Changing a minibinder against a DUF424 domain-containing protein

The target is a DUF424 domain-containing protein from unclassified Candidatus Micrarchaeota.

Target sequence: MRLPCFKYPLFLLLVVFAKVHERPRPDGSVARVVAICDAGLLGRVLREGDVVVDLSAYRSFYEGERVTAAEVKALLDEESNVNAVGEKAVAALGKFADASCVRRVQGVPMVQVYRV

Starting binder sequence: NEREEARRAAERLLEILEIQLDAGFANSSSAFPIVKDGSGRDIIEVEDERFGGKPVIDLSRKLNKAESPLARQVRERFFELLKQSPRFVPIEQ

Predicted starting complex, target first:
């Protein structure tokens, strides 16, 4: 007997949450911020010096669709803005984020990429 | 026209921050790319291809040196917009 759930190892299924936030502009274009966070980080509060990253308070910002790294890349275009927290979230950005812009708080990497 | 580019860049940065506030970043500067430096001042780190693809706008440090006319104008416009916005606490000297 084979169970129908014989499938991918769990760590290959552990991906990120990604949530797209959009605001239409008067000219018909759309401003977009993609919020990306490792699923295991939701509910934590990260602190380093005066910096506080309250992922419990920010659940509604980050907790969208569960997606793979490939799906993250499919969500991003050259005009996308990104706010990403976590090892998997930042890794999924690849070359879209300059490594020198990545910051760590309690060892957790995070990066913002804004196309202004 | 550097002045127009700087205005648009500053408006886009504020737009990005406001989108995030509306979406659930409902509190402190740590929820946005505004972070405190070692002296406790709020700074903004941005990545902009017009400045070589690196985060060149450090509003607390690079504006004091004024090495790029465009970056200086973006800082000035952005701080003007922040002072008018009820959602942000501007950096004061």
């Amino acid at each position: 007997m084979r169970l129908p759930c014989f499938k991918y190892p769990l760590f290959l299924l552990l991906v990120v949450f990604a949530k797209v936030h959009e605001r239409p502009r008067p000219d018909g274009s759309v401003a977009r911020v993609v919020a990306i966070c490792d699923a295991g980080l939701l509910g934590r509060v990260l602190r380093e010096g005066d910096v506080v990253v309250d992922l419990s308070a920010y659940r509604s910002f980050y907790e969208g669709e569960r997606v793979t790294a490939a799906e993250v890349k499919a969500l991003l275009d050259e005009e996308s803005n990104v706010n990403a927290v976590g090892e998997k979230a930042v890794a999924a950005l690849g070359k879209f984020a300059d490594a020198s812009c990545v910051r760590r708080v309690q060892g957790v990497p995070m990066v913002q990429v804004y196309r202004v | 026209n550097e002045r127009e580019e700087a205005r648009r860049a500053a408006e886009r940065l504020l737009e990005i921050l406001e989108i995030q506030l509306d979406a659930g970043f409902a509190n402190s500067s740590s929820a946005f790319p505004i972070v405190k430096d070692g002296s406790g001042r709020d700074i903004i780190e941005v990545e902009d291809e017009r400045f070589g693809g690196k985060p060149v706008i450090d509003l607390s440090r690079k504006l004091n040196k004024a090495e790029s006319p465009l970056a200086r104008q973006v800082r000035e416009r952005f701080f003007e917009l922040l002072k008018q916005s009820p959602r942000f606490v501007p950096i004061e000297q």

Every structure and outcome below comes from a structural model and has not been checked by experiment.

Mutant 1. The binder receives R12F, E15N, V35I and V46I. In its first helix, R12 lies against target R25 and V116, while E15 forms a salt bridge with R25 and touches target A31. Neither valine has a stable contact. Computed binding goes down sharply, and the starting design remains the incumbent. The mutant has no reliable pose, so its contacts cannot be read. Losing the charge pair with R25 may matter, but none of the changes is isolated.

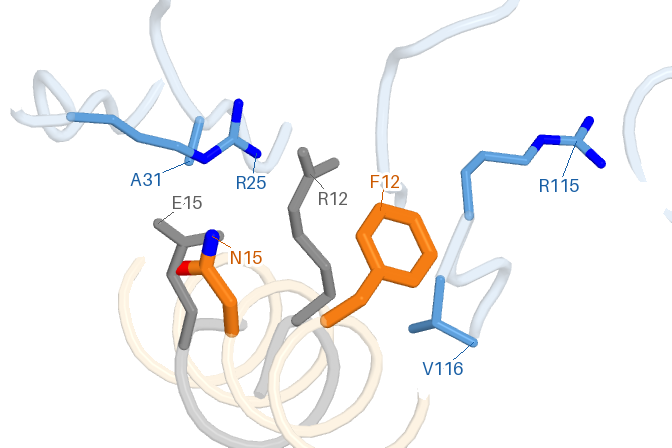
R12F and E15N laid onto the earlier pose near target R25, A31 and V116, with old side chains gray, new ones orange and target residues blue. Each close-up shows one of several predicted models, with close polar atoms joined by dashes; a bond that most other predictions lack is treated as absent in the text.

Mutant 2. S28N and F32R replace a loop residue and a first-strand residue of the binder, neither in regular contact with the target. The pair is predicted to be beneficial and is carried forward. The pose shifts: N28 hydrogen-bonds to target Y114, R32 rests on target C101, and binder A31 reaches target Q112. Engaging this part of the binder probably accounts for the gain, though the two changes cannot be separated.

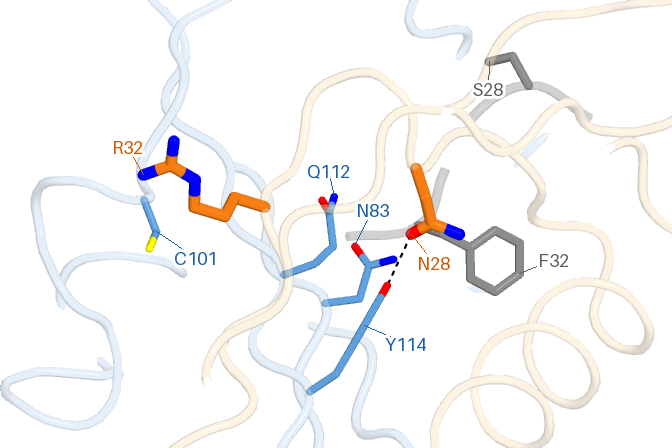
F32R and S28N near target C101, Q112 and Y114, with the old binder laid onto the mutant's pose.

Mutant 3. P33V replaces a proline in the binder's first strand that leans on target Y114. This mutant is predicted to bind better and becomes the incumbent. The valine only grazes target Y114 and V116, but neighboring binder R32 gains a hydrogen bond to target S100 and a backbone pairing with Y114. Proline lacks an amide hydrogen and restricts the backbone, whereas valine suits a sheet, so the benefit likely comes from a strand that pairs more readily with the target.

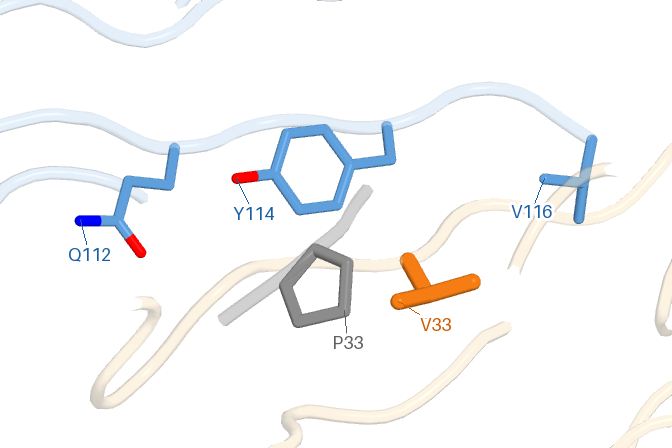
P33V beside target Q112, Y114 and V116.

Mutant 4. The changes are E15D, Q20E, A23K and S30N. Binder E15 pairs with target R25; Q20 touches target V33 and F61 and hydrogen-bonds to N83 and Y114; A23 sits against target H21 and F61, its backbone bonded to S60; S30 hydrogen-bonds to target R103. The mutant is predicted to bind much worse and is dropped. The shorter D15 loses the salt bridge, and the bonds to S60 and R103 disappear. E20 keeps its hydrogen bonds and adds one to target Q112, but a charge among aromatic rings may be costly to shield from water.

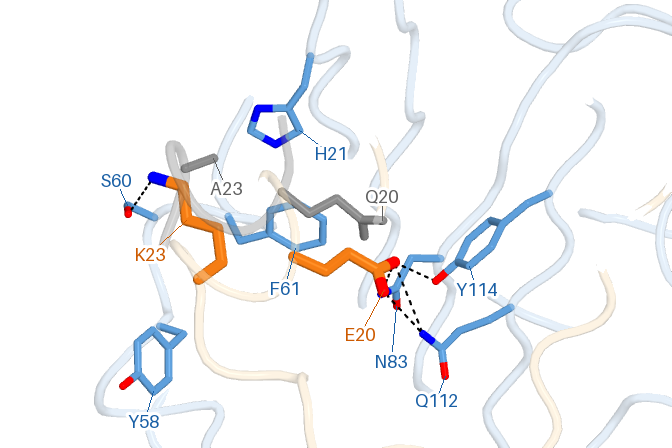
Q20E and A23K among target H21, S60, F61, N83 and Y114.

Mutant 5. D42E and E45R alter the binder's second strand, where neither old residue holds onto the target. Computed binding falls steeply, so the incumbent stays. R45 bonds to the backbone of target S100, while binder R32 loses its bond to that serine's side chain and binder A31 leaves target Y114. Other contacts form along the first strand, and this mixed exchange does not explain so large a drop.

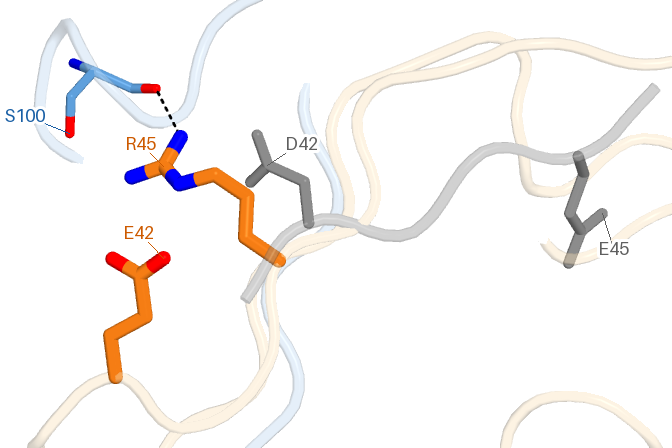
E45R and D42E near target S100, with the old binder laid onto the mutant's pose.

Mutant 6. Here the binder takes E15R, N27D, S30L and K36I. E15 pairs with target R25, N27 bonds to target V52 and Q112 and touches Y58, S30 bonds to target R103, and K36 skims target V116. The combination is predicted to be strongly deleterious and is discarded. R15 puts a positive charge near R25, D27 turns its bonds to Y58, and L30 touches target V51 and R103 without hydrogen bonding. Binder R32 also loses its backbone pairing with Q112. Charge repulsion and a loosened strand are both plausible causes.

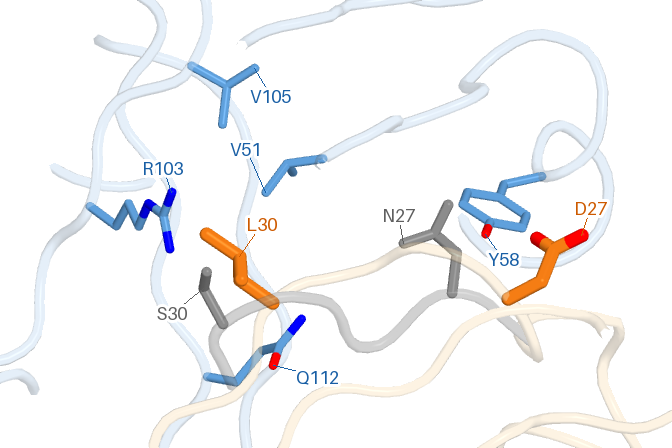
N27D and S30L near target V51, Y58, R103 and Q112, with the old binder laid onto the mutant's pose.

Mutant 7. This one combines L13V, I19M, A31I and I34Y. Binder L13 and A31 both touch target Y114, I19 nestles among target H21, R23, A31 and V33, and the I34 backbone pairs with target Y114 and V116. It is predicted to bind far worse and is not kept. V13 contacts V116 instead of Y114, M19 leaves target V33, and binder Q20 stops leaning on Y114. I31 still touches that ring, and Y34 keeps the strand pairing. A smaller residue at 13 and a larger one at 31 may together spoil the fit around Y114.

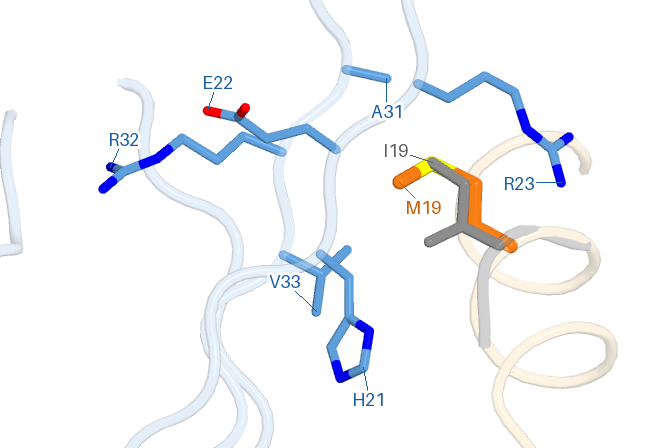
I19M beside target H21, E22, R23, A31 and V33.

Mutant 8. I19L, K36E, R41F and E47V enter together. Of the old binder residues, only I19 is well engaged, with target H21, R23, A31 and V33; K36 just brushes target V116. The set is predicted to be neutral, leaving the incumbent in place. L19 retains only H21 and R23, E36 remains marginal, and F41 and V47 make no lasting contact. A few hydrogen bonds elsewhere vanish as binder I34 gains contact with target R115. Position 19 apparently tolerates a differently branched hydrophobe.

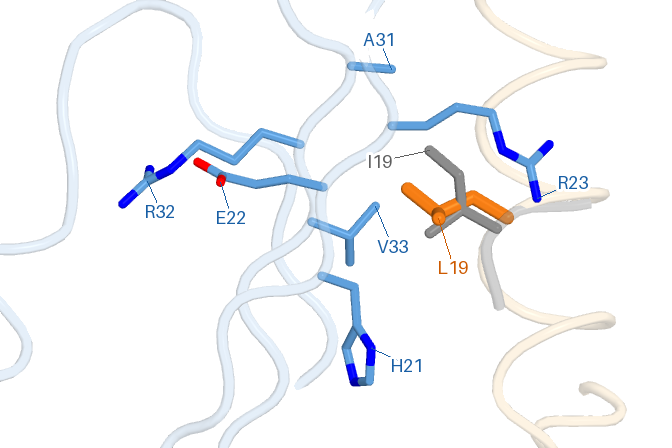
I19L beside target H21, R23, A31 and V33.

Mutant 9. The binder receives A23I, A26L, N28S and I34E. A23 contacts target H21, F61 and S60, A26 grazes target Y58, N28 bonds to target Y114, and I34 pairs through its backbone with Y114 and V116. Computed binding goes down a long way, and the mutant is set aside. E34 gains a salt bridge with target R115, but the bonds to S60 and from residue 28 to Y114 are lost, and binder I19 leaves H21. As in mutant 4, a bulkier residue at 23 may crowd the helix end, although neither mutant isolates it.

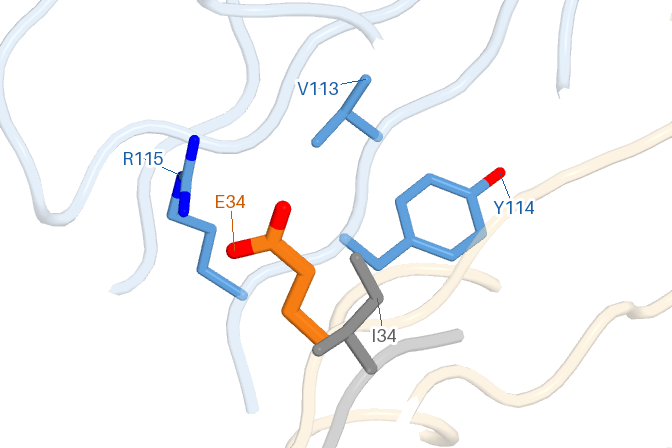
I34E beside target V113, Y114 and R115.

Mutant 10. R41F, D42E, E45R and A66P change four binder residues that lack persistent target contacts. Computed binding goes up, and all four pass into the new incumbent. E42 forms a salt bridge with target R103, R45 hydrogen-bonds to target Q112 and Y114, and binder E47 gains a bond to target Y58. D42E and E45R alone fared badly in mutant 5, so their effect depends on context. F41 and P66 stay off the target, but one or both may reshape or stiffen the binder so that its second strand sits differently.

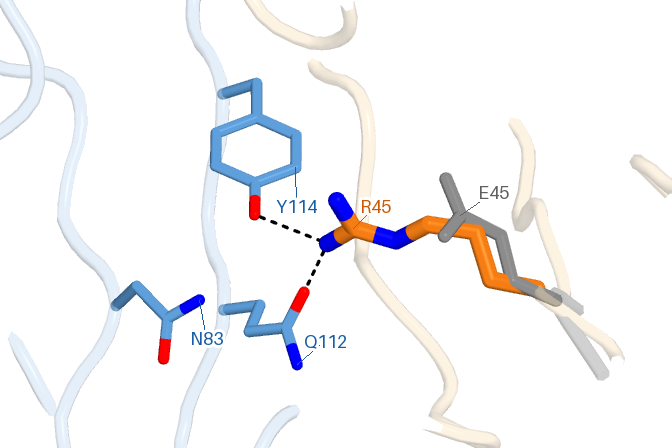
E45R near target N83, Q112 and Y114.

Mutant 11. G24F replaces a glycine just past the binder's first helix, lightly touching target A57, Y58 and S60, while R45M replaces the arginine bonded to target Q112 and Y114. The pair is predicted to be highly deleterious and is dropped. M45 cannot keep those bonds, and F24 only skims Q112 and Y114. Binder F25 loses target F61 and Y62, and binder A23 loses target H21. Glycine allows backbone angles that phenylalanine resists, so a distorted turn is a likely contributor.

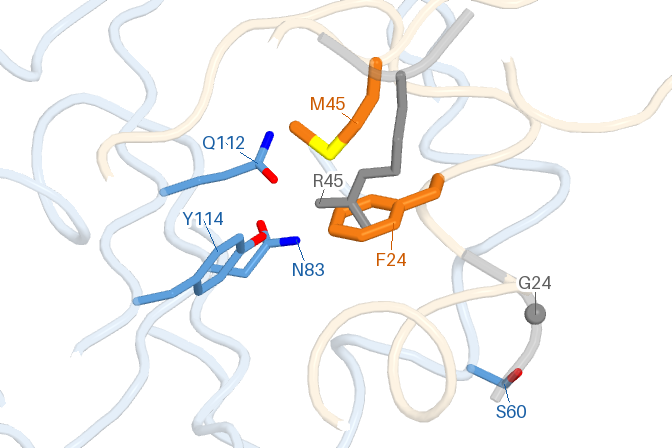
R45M and G24F near target S60, N83, Q112 and Y114.

Mutant 12. With K36A and R45N, the binder gives up a lysine at the fringe of target V116 and the arginine bonded to target Q112 and Y114. Computed binding holds about level, and the incumbent stands. A36 stays peripheral, N45 has no regular contact, and binder E47 lets go of target Y58. The arginine's bonds therefore look dispensable, which casts more suspicion on G24F in mutant 11.

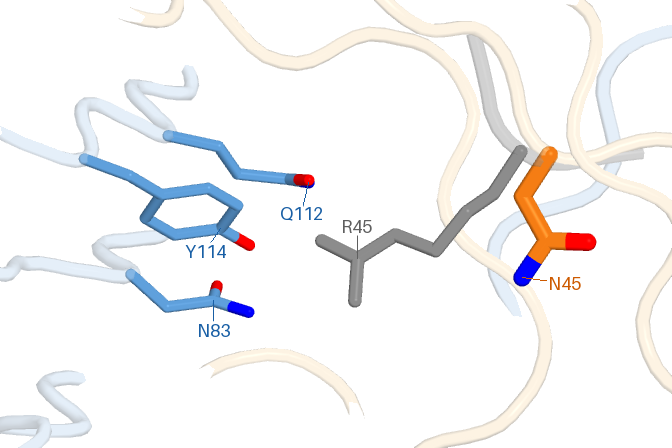
R45N near target N83, Q112 and Y114.

Mutant 13. The changes are L13W, E15K, R32T and R61E. Binder L13 touches target Y114, E15 pairs with target R25, R32 bonds to target S100 and touches C101 while its backbone pairs with Q112 and Y114, and R61 lies near the like charge of target R103. This mutant is predicted to bind much worse and is discarded. T32 keeps the backbone pairing but loses S100, and E61 finds no partner. The pose shifts, binder A9 and R12 leave target V116, and the salt bridges from positions 15 and 18 break. The bulky W13, now on V116, and the charge reversal at 15 may be displacing the helix.

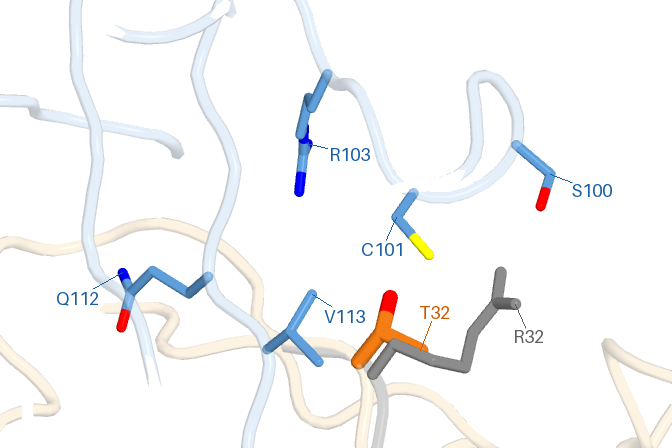
R32T beside target S100, C101, R103 and Q112.

Mutant 14. A31D replaces the binder alanine tucked against target Q112 and Y114. The change is predicted to be deleterious and is not kept. D31 retains both contacts and adds a hydrogen bond to Y114, while binder R45 loses its bond to Q112. The new bond probably fails to repay the cost of partly burying a carboxylate, and aspartate is also a poor strand former.

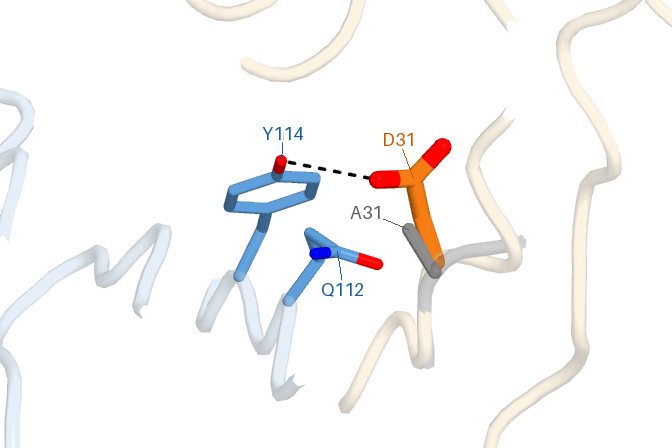
A31D against target Q112 and Y114.

Mutant 15. A9Y, I16F, G24N and K36M come together. Binder A9 rests on target V116, I16 sits against target V33, N81 and Y114, and G24 and K36 make only glancing contacts. Computed binding drops heavily, so the incumbent remains. Y9 and F16 touch the same residues as before, N24 meets target Y58, and binder R45 loses both its bonds. Mutant 12 tolerates that loss, so the contacts explain little. Crowding by the larger rings or strain from replacing the glycine is possible.

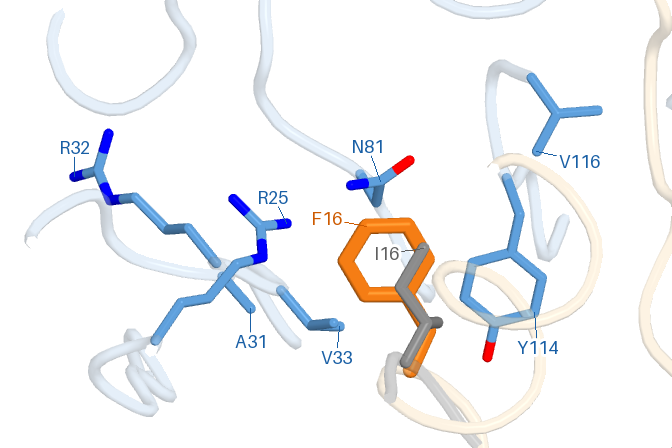
I16F among target V33, N81, Y114 and V116.

Mutant 16. V46F enlarges a residue in the binder's second strand that has no sustained target contact. It is predicted to be neutral and is not adopted. F46 also stays clear of the target, which likely explains the result. The bond from binder E47 to target Y58 again disappears at no evident cost.

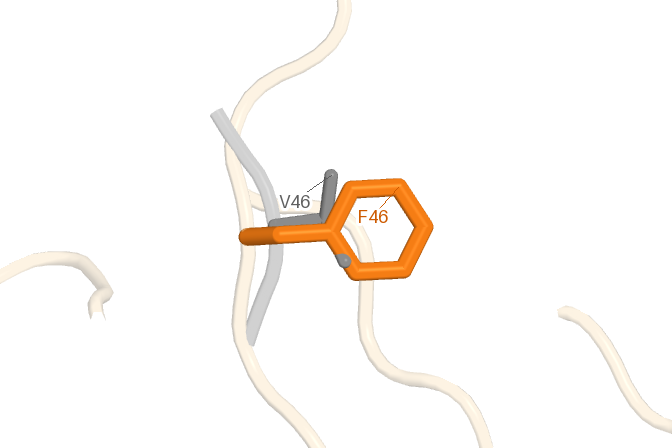
V46F, with no target residue close enough to be drawn.

Mutant 17. E18N and I19V alter adjacent binder helix residues: E18 forms a salt bridge with target R23, and I19 touches target H21, R23, A31 and V33. Computed binding hardly moves, and the incumbent is retained. N18 still lies against R23, and V19 keeps most of the old contacts. Binder E15 switches its salt bridge from target R25 to R23, suggesting that one acid can cover for another here.

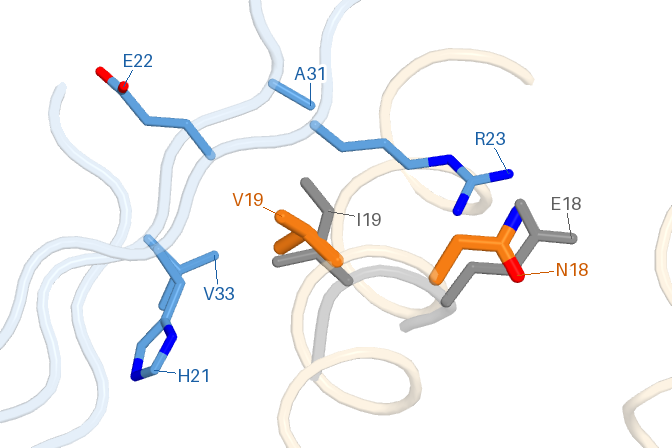
I19V and E18N beside target H21, R23, A31 and V33.

Mutant 18. R12I replaces the binder arginine that touches target V116 and sits near the positive target R25. The mutant is predicted to bind about as well as the incumbent and is not carried forward. I12 keeps the V116 contact, but binder R8 now approaches R25, so one like-charge pairing may simply replace another.

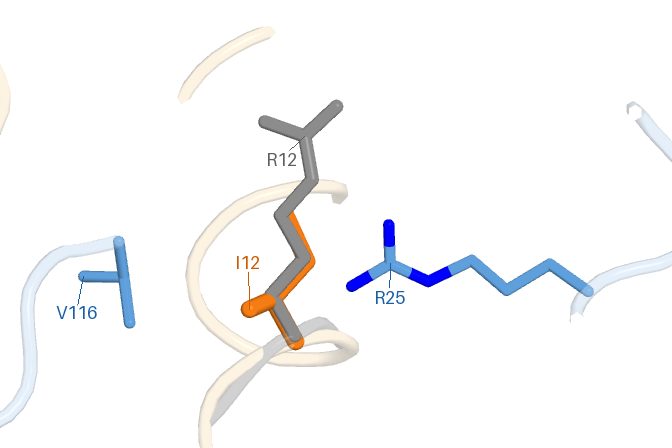
R12I near target R25 and V116.

The best design overall is mutant 10, carrying S28N, F32R, P33V, R41F, D42E, E45R and A66P. It is predicted to bind far better than the starting design, with a confidently modelled interface.

Final binder sequence: NEREEARRAAERLLEILEIQLDAGFANNSSARVIVKDGSGFEIIRVEDERFGGKPVIDLSRKLNKPESPLARQVRERFFELLKQSPRFVPIEQ

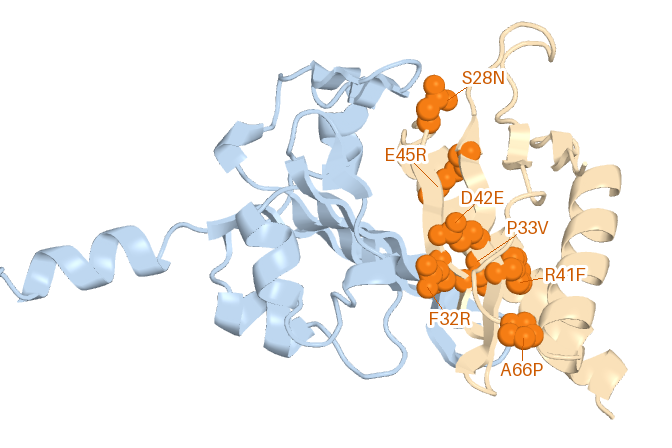
The final complex, with the target pale blue, the binder pale orange and the side chains that differ from the start shown as orange spheres.

The predictions favor a binder that lays a helix on the target's sheet and pairs a strand with target Q112 to V116, using the backbone of binder residues 32 and 34. That strand does better with valine than proline at 33, and with alanine than aspartate at 31. Its polar contacts come from binder S30 to target R103 and from R32 to target S100.

Along the binder helix, the favored design has compact hydrophobes at 9, 13 and 16 facing target V116, Y114 and V33, and a branched one at 19, where leucine and valine are also tolerated. Uncharged Q20 bonds to target N83 and Y114, and acids at 15, 18 and 22 face target R25 and R23. Small A23 and G24 lead into F25, which meets target Y58, F61 and Y62. Binder positions 12, 36 and 46 look permissive, and the second strand's contribution depends on context.

The predictions argue against a negative charge at binder position 31. Less firmly, because these changes came in groups, they also discourage positive charge at 15, bulky rings at 9, 13 or 16, and larger residues at 23 or 24.